Biochemist: The target is a putative epoxide hydrolase from Sphingobium: MTPERLVVATELLDIALDAWGDPSGPPVLLLHGFPFDPRSFDAAAALLAQAGMRVLVPWLRGFGPTRFRDAETMRSGQQTAIADDARALLDAMGIDRALVAGFDWGGRAACIMGALWPERVRGVLVVGGYLVQDLSDPTRPVPAATEHMIWHQYFLSSERGRRALAEAPRDICLHLRRQWSPGLVDEALFDRTAPAFDNPDFAAVSWHSYAHRIGAAPGDPRYAALDAALLPPPPVPVPAIVLTRGGGMMGGMRAAGQFPALVREWPVEDTGHDPAAEKPQAFAEALLALARAAP

The starting minibinder, our first reference, is: LRFERFEKNEEYDIFKVRLPDGRLNSVLQIRLRGDILYVDYYYFPLRGYDLDEVEREIVRRMAEEFGVPEERVRLKDKYGRKRRRR

Modelled complex:
């Protein structure tokens, strides 16, 4: 099965996306993270389309063929910008209500969409748990082990990191993929993804995503009200499935509190940061179960 | 309705608007430019209230808060689709 490539204009972006399945099927929006692209979802999207779903897989802002429409629009990577792009995509496509699934940046956007626009979101499937960032005090230190685990946020928000993203994105991106999914990186898949990092806005959006996250850069004022709506981080009231790598009880506890309509914590063994690519059958099965639980 | 100032800086003010039961109804991003008050209104689609009445109350309360006549308030629904529930 081969997707149709579409470009959909919103107010801010020309969003490139792969569309799978019958256009009249129930819509599913799949949102990738950093440093990934729609290739993470190819196998899962094919399975979902064969099951009758209409699967939409956009390149996020700063990735692949997706383009800002105006040179003056701030190249923001903040969490509310990414979520608002997805909302605007649904509007531009005339989609009133969709399932939304994602990981990393995309999982965060899925949580935000479910929390802020529950009438637009039939249900969410997210990897790892509740991902909305609490930015009430973004310069507040966290435990040292966590600081080490998120070292890329400090590097990528620096001028050296911005240049690494601009001048040699494959090197830093592959290193991070290997660090986050040790022993699980499919290098042939990475080679298909890496051209997405050639987007003229990749470095600027990625830099801002991390700089904003750690309090080193202000957000785009366009999103100030949405940012405020996430403080404190709100529950996601729509049906939800959380994919876990097993054993994540702290994540599960948070998921139960922030997902009052949690359908299931769904363990997927032997996965890293990109379960849709690593275990596409399990990812599709969980999403189909969400569809059945969220009429 | 309960209005609470969330943020004030040189570029804008942010207010949160809550229903009497505490649910967040909207967030307002506000700029005063001369004698015109620009209010970007981010509406969250909640049941059990009259959207027209909420918008009138927003205009009234923000005009009072910022010392402008109500006719000088420019309310813009950032997410127009939500208003279809009228």
């Amino acid at each position: 099965m081969t997707p149709e490539r579409l470009v959909v204009a919103t107010e801010l972006l020309d969003i490139a996306l792969d569309a799978w399945g019958d256009p009249s099927g129930p819509p599913v929006l799949l949102l990738h993270g950093f440093p990934f692209d729609p290739r993470s979802f190819d196998a899962a999207a094919a399975l979902l389309a064969q099951a009758g779903m209409r699967v939409l897989v956009p390149w996020l802002r700063g990735f692949g063929p997706t383009r800002f429409r105006d040179a003056e629009t701030m190249r923001s990577g903040q969490q509310t910008a990414i979520a608002d792009d997805a909302r605007a995509l649904l509007d531009a496509m005339g989609i009133d209500r969709a399932l939304v699934a994602g990981f990393d940046w995309g999982g965060r956007a899925a949580c935000i969409m479910g929390a802020l626009w529950p009438e637009r979101v039939r249900g969410v499937l997210v990897v790892g748990g509740y991902l909305v960032q609490d930015l009430s005090d973004p310069t507040r230190p966290v435990p040292a082990a966590t600081e080490h685990m998120i070292w890329h946020q400090y590097f990528l928000s620096s001028e050296r990191g911005r240049r690494a993203l601009a001048e040699a994105p494959r090197d830093i991106c592959l290193h991070l993929r290997r660090q986050w999914s040790p022993g699980l990186v499919d290098e042939a898949l990475f080679d298909r993804t890496a051209p997405a990092f050639d987007n003229p806005d990749f470095a600027a959006v990625s830099w801002h995503s991390y700089a904003h996250r750690i309090g080193a850069a202000p957000g785009d004022p366009r999103y100030a009200a949405l940012d405020a709506a996430l403080l404190p981080p709100p529950p996601v009231p729509v049906p939800a499935i959380v994919l876990t790598r097993g054993g994540g009880m702290m994540g599960g506890m948070r998921a139960a509190g922030q997902f009052p309509a949690l359908v299931r914590e769904w363990p997927v063994e032997d996965t890293g940061h990109d379960p849709a690519a690593e275990k596409p059958q399990a990812f599709a099965e969980a999403l189909l179960a969400l569809a059945r639980a969220a009429p | 309705l309960r209005f609470e100032r969330f943020e004030k800086n040189e570029e804008y003010d942010i207010f949160k608007v809550r229903l009497p039961d505490g649910r967040l109804n909207s967030v307002l991003q506000i700029r005063l430019r001369g004698d015109i008050l620009y209010v970007d209104y981010y509406y969250f689609p909640l049941r059990g209230y009259d959207l027209d009445e909420v918008e009138r109350e927003i205009v009234r309360r923000m005009a009072e808060e910022f010392g402008v006549p109500e006719e000088r308030v420019r309310l813009k629904d950032k997410y127009g689709r939500k208003r279809r529930r009228r």

Structural biologist: All structures here, and all verdicts on binding, are computed rather than measured.

Biochemist: The first binder mutant is Asp13Glu/Arg47Lys. Neither Asp13, in strand 2, nor Arg47, in a loop, keeps contact with the target. Should these edits be avoided?

Structural biologist: No, they boost predicted binding, and this mutant becomes the reference. Neither new residue makes steady contact, but binder Tyr42 trades target Ala225 for Leu116 and Ala229, hydrogen-bonding to the Leu116 backbone. Why such conservative edits help is unclear.

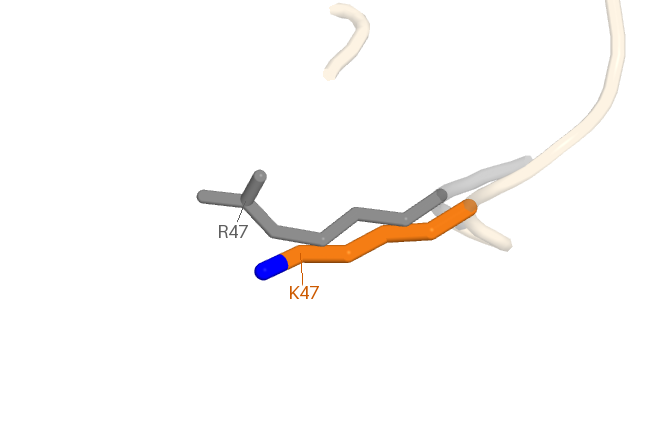
Arg47Lys is shown with the old side chain gray and the new one orange; target residues, blue in close-ups, are too distant to appear here. Here and below, any dashes link polar atoms that lie close in one sampled model; only those that persist from model to model count as bonds in the text.

Biochemist: In Ile14Gln/Arg84Tyr, the original Ile14 on strand 2 rests against target Ala224, while Arg84 in helix 2 has no lasting contact. True or false: this binds less well than the reference.

Structural biologist: True, as modelled. Gln14 only grazes target Ala224, Ala225 and Ala228, Tyr84 finds no partner, and the binder shifts. A polar amide probably suits these alanines poorly, though the edits aren't separated.

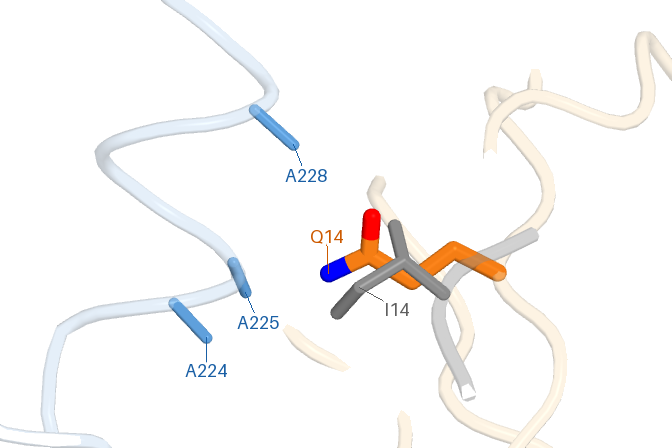
Ile14Gln is shown with target Ala224, Ala225 and Ala228.

Biochemist: Glu11Asp/Pro45Phe alters two loops, where Glu11 touches target Pro221 and Pro45 meets target Pro118 and Glu119. Does it improve or worsen binding?

Structural biologist: It worsens predicted binding. Asp11 loses its contact, Phe45 only brushes target Glu119, and the binder moves. Aspartate may be too short, or phenylalanine too bulky.

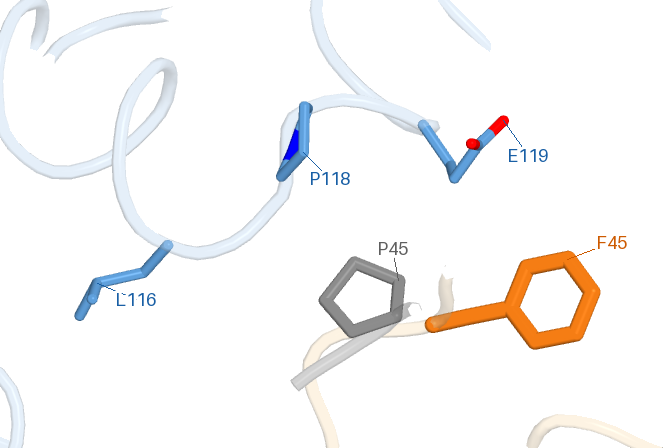
Pro45Phe is shown with target Leu116, Pro118 and Glu119.

Biochemist: Binder Lys16, on strand 2, lies against target Ala228 and hydrogen-bonds to its backbone and that of Leu231. Binder Val27, on strand 3, covers target Ala225 and Ala229. Should Lys16Phe/Val27Ile be avoided?

Structural biologist: Yes, predicted binding drops sharply, and the binder can't be placed reliably. Phenylalanine cannot donate lysine's hydrogen bonds, and isoleucine may crowd the alanines; either could be responsible.

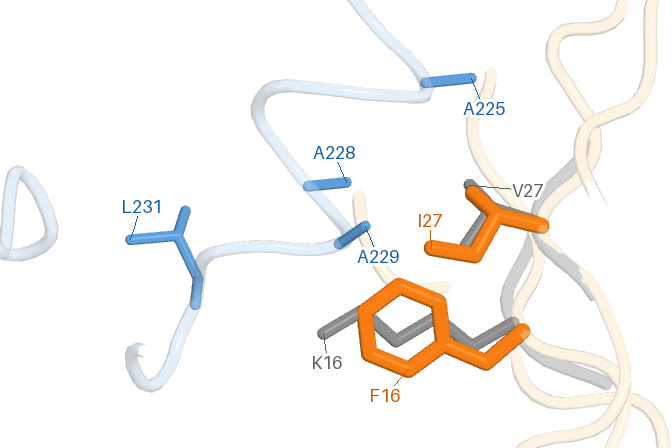
Lys16Phe/Val27Ile is shown with target Ala225, Ala228, Ala229 and Leu231.

Biochemist: Tyr43Pro/Pro45Glu replaces Tyr43 on strand 4, which has no steady contact, and Pro45, which meets target Pro118 and Glu119. True or false: binding falls below the reference.

Structural biologist: False; it is predicted to bind better and becomes the reference, with Asp13Glu/Arg47Lys retained. Neither new residue holds onto the target. However, binder Leu24 gains target Ala229, binder Phe44 gains target Leu226, and binder Tyr42 leaves target Leu116 and Leu226 for Ala225. Relocating the proline may reshape the backbone around Phe44.

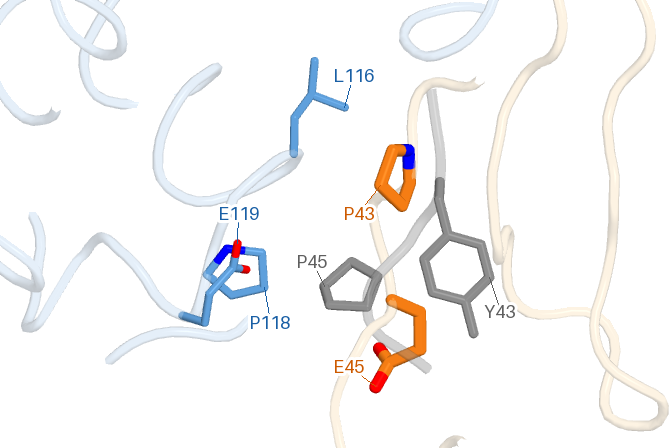
Tyr43Pro/Pro45Glu is shown with target Leu116, Pro118 and Glu119.

Biochemist: Binder Phe6, on strand 1, sits against target Ala228 and Leu231, and binder Val27 against target Ala225 and Ala229. Does Phe6Leu/Val27Leu help or hurt?

Structural biologist: It hurts predicted binding greatly, leaving no trustworthy model of the complex. Leucine may be too small to replace the ring at 6, yet too large for position 27.

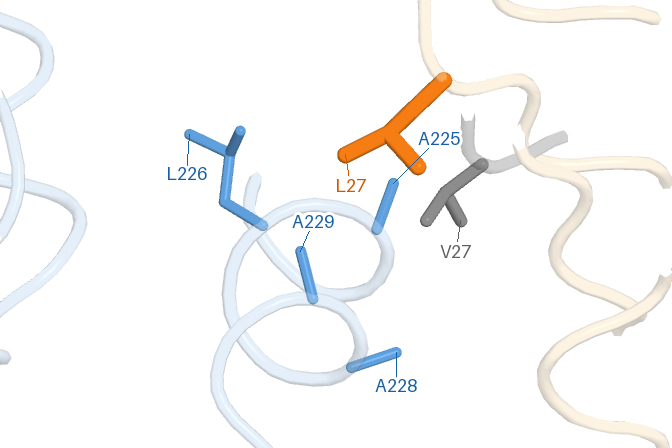
Val27Leu is shown with target Ala225, Leu226, Ala228 and Ala229.

Biochemist: Asn9Lys/Val27Ala changes that same valine over the two alanines, plus a loop asparagine with no stable contact. Should it be avoided?

Structural biologist: Not necessarily; it's neutral in the prediction, so the reference stays. Ala27 keeps only target Ala225, which binder Ile14 now also reaches, and Lys9 remains unengaged. Position 27 seems to tolerate a smaller side chain.

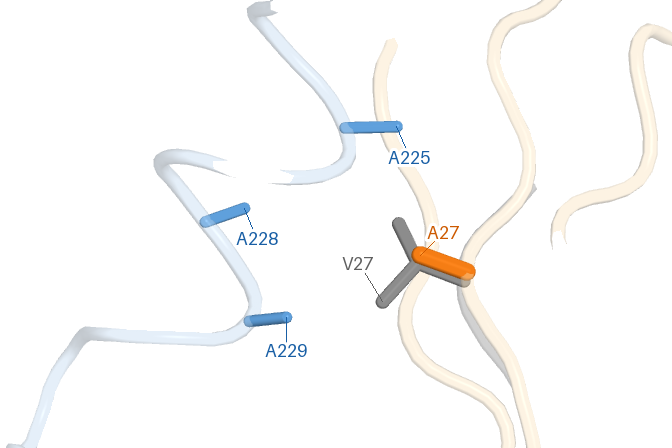
Val27Ala is shown with target Ala225, Ala228 and Ala229.

Biochemist: Phe6Leu/Leu46Gly replaces the ring on target Ala228 and Leu231, and a loop leucine touching target Glu119. True or false: it no longer binds as well as the reference.

Structural biologist: True, computed binding is far weaker. Leu6 just skims target Ala228, Gly46 hardly reaches target Glu119, and binder Tyr79 loses its hydrogen bond to target Trp117. Both mutants containing Phe6Leu fare very badly, suggesting the ring matters, although glycine could also loosen the loop.

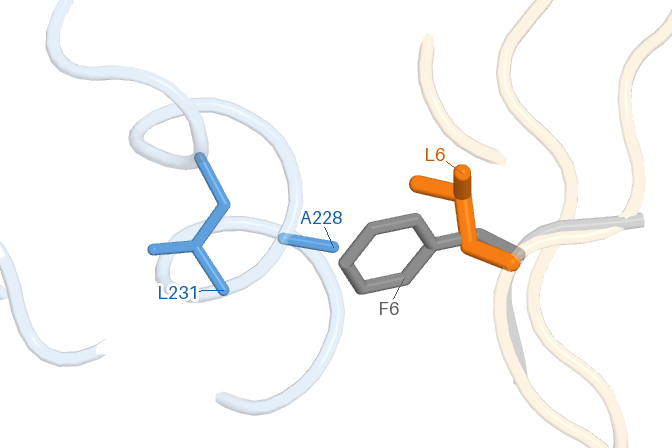
Phe6Leu is shown with target Ala228 and Leu231.

Biochemist: In Leu24Phe/Arg83Asn, loop residue Leu24 starts against target Ala229, while Arg83 in helix 2 has no steady partner. Is binding better or worse?

Structural biologist: Worse, by prediction. Phe24 still meets target Ala229 and Asn83 gains nothing, so the contacts don't explain the loss.

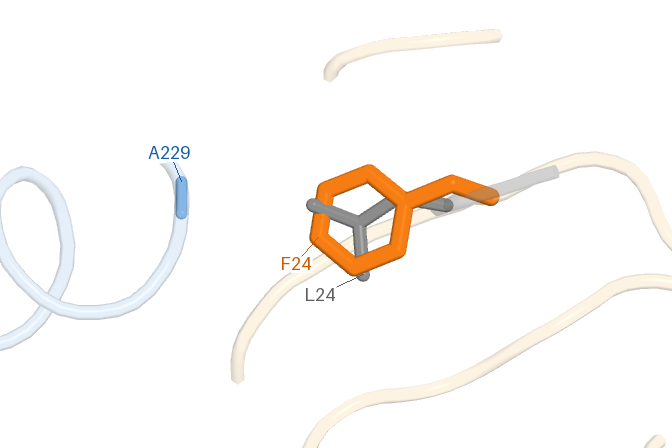
Leu24Phe is shown with target Ala229.

Biochemist: Binder Ile14 touches target Ala224, and binder Phe44, in a loop, nestles among target Leu116, Trp117, Leu226 and Ala229. Should Ile14Phe/Phe44Ile be avoided?

Structural biologist: Yes, expected binding falls steeply, and no dependable arrangement emerges. Isoleucine may underfill the hydrophobic site around position 44, while a ring at 14 may crowd the target helix.

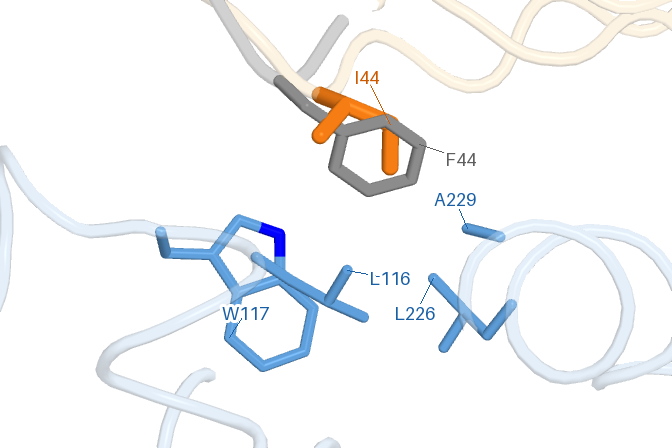
Phe44Ile is shown with target Leu116, Trp117, Leu226 and Ala229.

Biochemist: Binder Gln29, on strand 3, lightly brushes target Pro221, Ala224 and Ala225, while binder Tyr42, on strand 4, leans on that last alanine. True or false: Gln29Met/Tyr42Leu weakens binding.

Structural biologist: True, and the predicted loss is large. Met29 settles on target Pro221 and Leu42 on target Leu226, but binder Leu24 and Phe44 lose target Ala229 and Leu226, respectively. The tyrosine may help seat those residues, though methionine could share the blame.

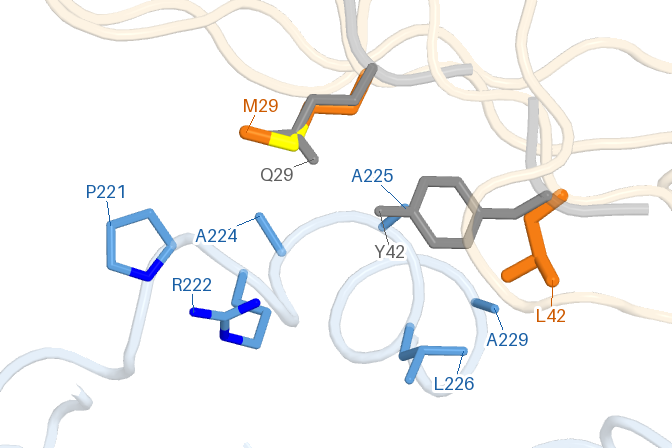
Gln29Met/Tyr42Leu is shown with target residues including Pro221, Ala225 and Leu226.

Biochemist: Gln29Lys/Leu46Gln replaces that same lightly engaged glutamine and the leucine on target Glu119. Can you tell me whether it improves or worsens binding?

Structural biologist: Neither; modelled binding is about the same, and the reference stands. Lys29 hydrogen-bonds to the backbone of target Pro221, while Gln46 has no lasting contact. The gain and loss may cancel, or both may matter little.

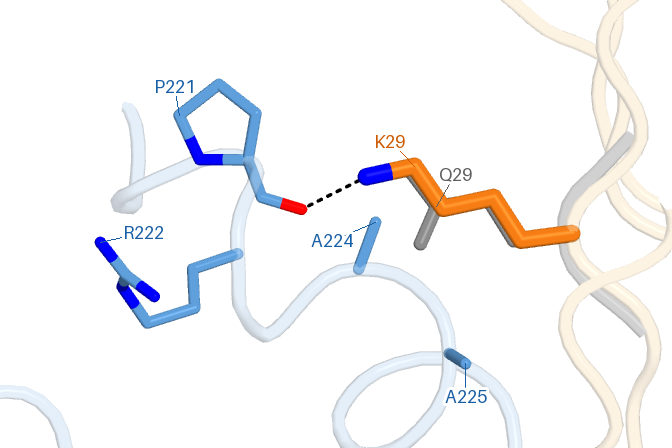
Gln29Lys is shown with target Pro221, Arg222, Ala224 and Ala225.

Biochemist: Leu24Thr/Phe44Trp changes the leucine on target Ala229 and the ring amid target Leu116, Trp117, Leu226 and Ala229. Is it one to avoid?

Structural biologist: Yes, predicted binding is much poorer, and the binder's placement becomes uncertain. Tryptophan may be too large for the site, and threonine offers less hydrophobic surface than leucine.

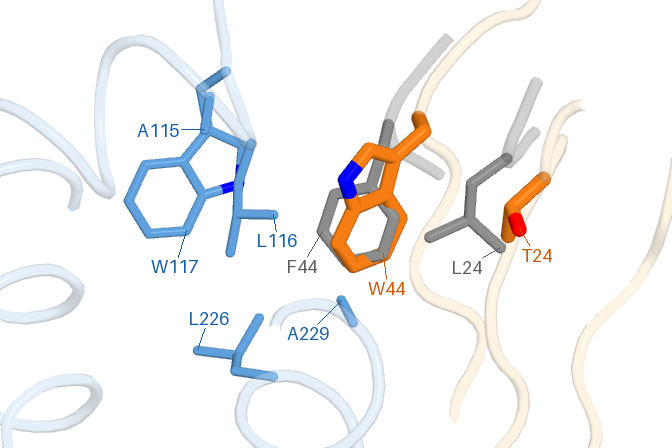
Leu24Thr/Phe44Trp is shown with target Ala115, Leu116, Trp117, Leu226 and Ala229.

Biochemist: In Leu46Val/Arg83Met, Leu46 starts on target Glu119 and Arg83 lacks steady contact. True or false: this falls short of the reference.

Structural biologist: True, it is expected to bind less well. Val46 scarcely reaches target Glu119, and Met83 has no stable partner. The neutral mutant with Gln46 also gave up that contact, so it is an unlikely explanation alone. Both mutants replacing Arg83 lose ground, hinting at a role the contacts don't reveal.

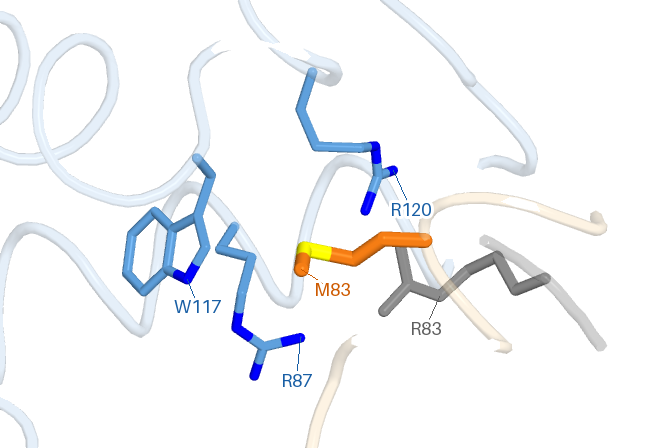
Arg83Met is shown with target Arg87, Trp117 and Arg120, the old binder overlaid on the new pose.

Biochemist: Which design comes out best overall?

Structural biologist: The one carrying Asp13Glu/Tyr43Pro/Pro45Glu/Arg47Lys. It is predicted to bind far better than the start, with a confidently modelled interface: LRFERFEKNEEYEIFKVRLPDGRLNSVLQIRLRGDILYVDYYPFELKGYDLDEVEREIVRRMAEEFGVPEERVRLKDKYGRKRRRR

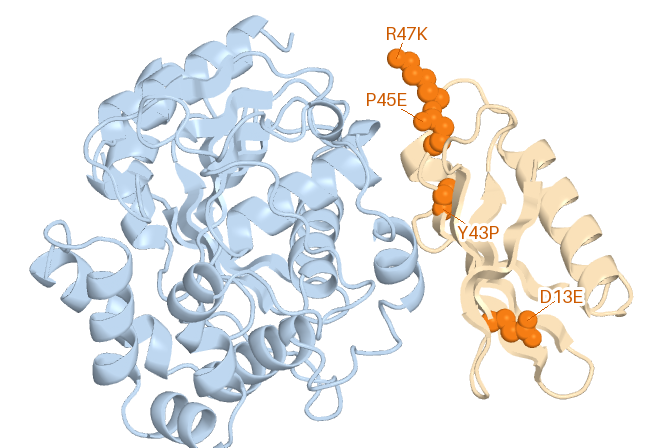
The whole final complex is shown with the target pale blue, the binder pale orange and side chains differing from the start as orange spheres.

Biochemist: So what does this target want from a binder?

Structural biologist: The predictions favor closely fitted hydrophobic side chains along its alanine-rich helix: binder Phe6 on target Ala228 and Leu231, binder Tyr12 and Ile14 on target Ala224, and binder Leu24, Val27 and Tyr42 across target Ala225 and Ala229. Binder Phe44 fills the site between target Leu116, Trp117, Leu226 and Ala229. Binder Lys16 donates hydrogen bonds to the target backbone at the helix's end, while binder Tyr79 rests on target Arg87 and Trp117, hydrogen-bonding to the latter.

Because the edits come in pairs, individual preferences are inferences. Still, the predictions favor keeping phenylalanine at 6 and 44, tyrosine at 42, lysine at 16, medium aliphatic residues at 14 and 24, and something small at 27. They argue against removing those rings, enlarging 27 or 44, or putting polar or aromatic residues at 14 or 24. All the retained edits lack steady target contact, so they probably help by adjusting how the existing interface sits.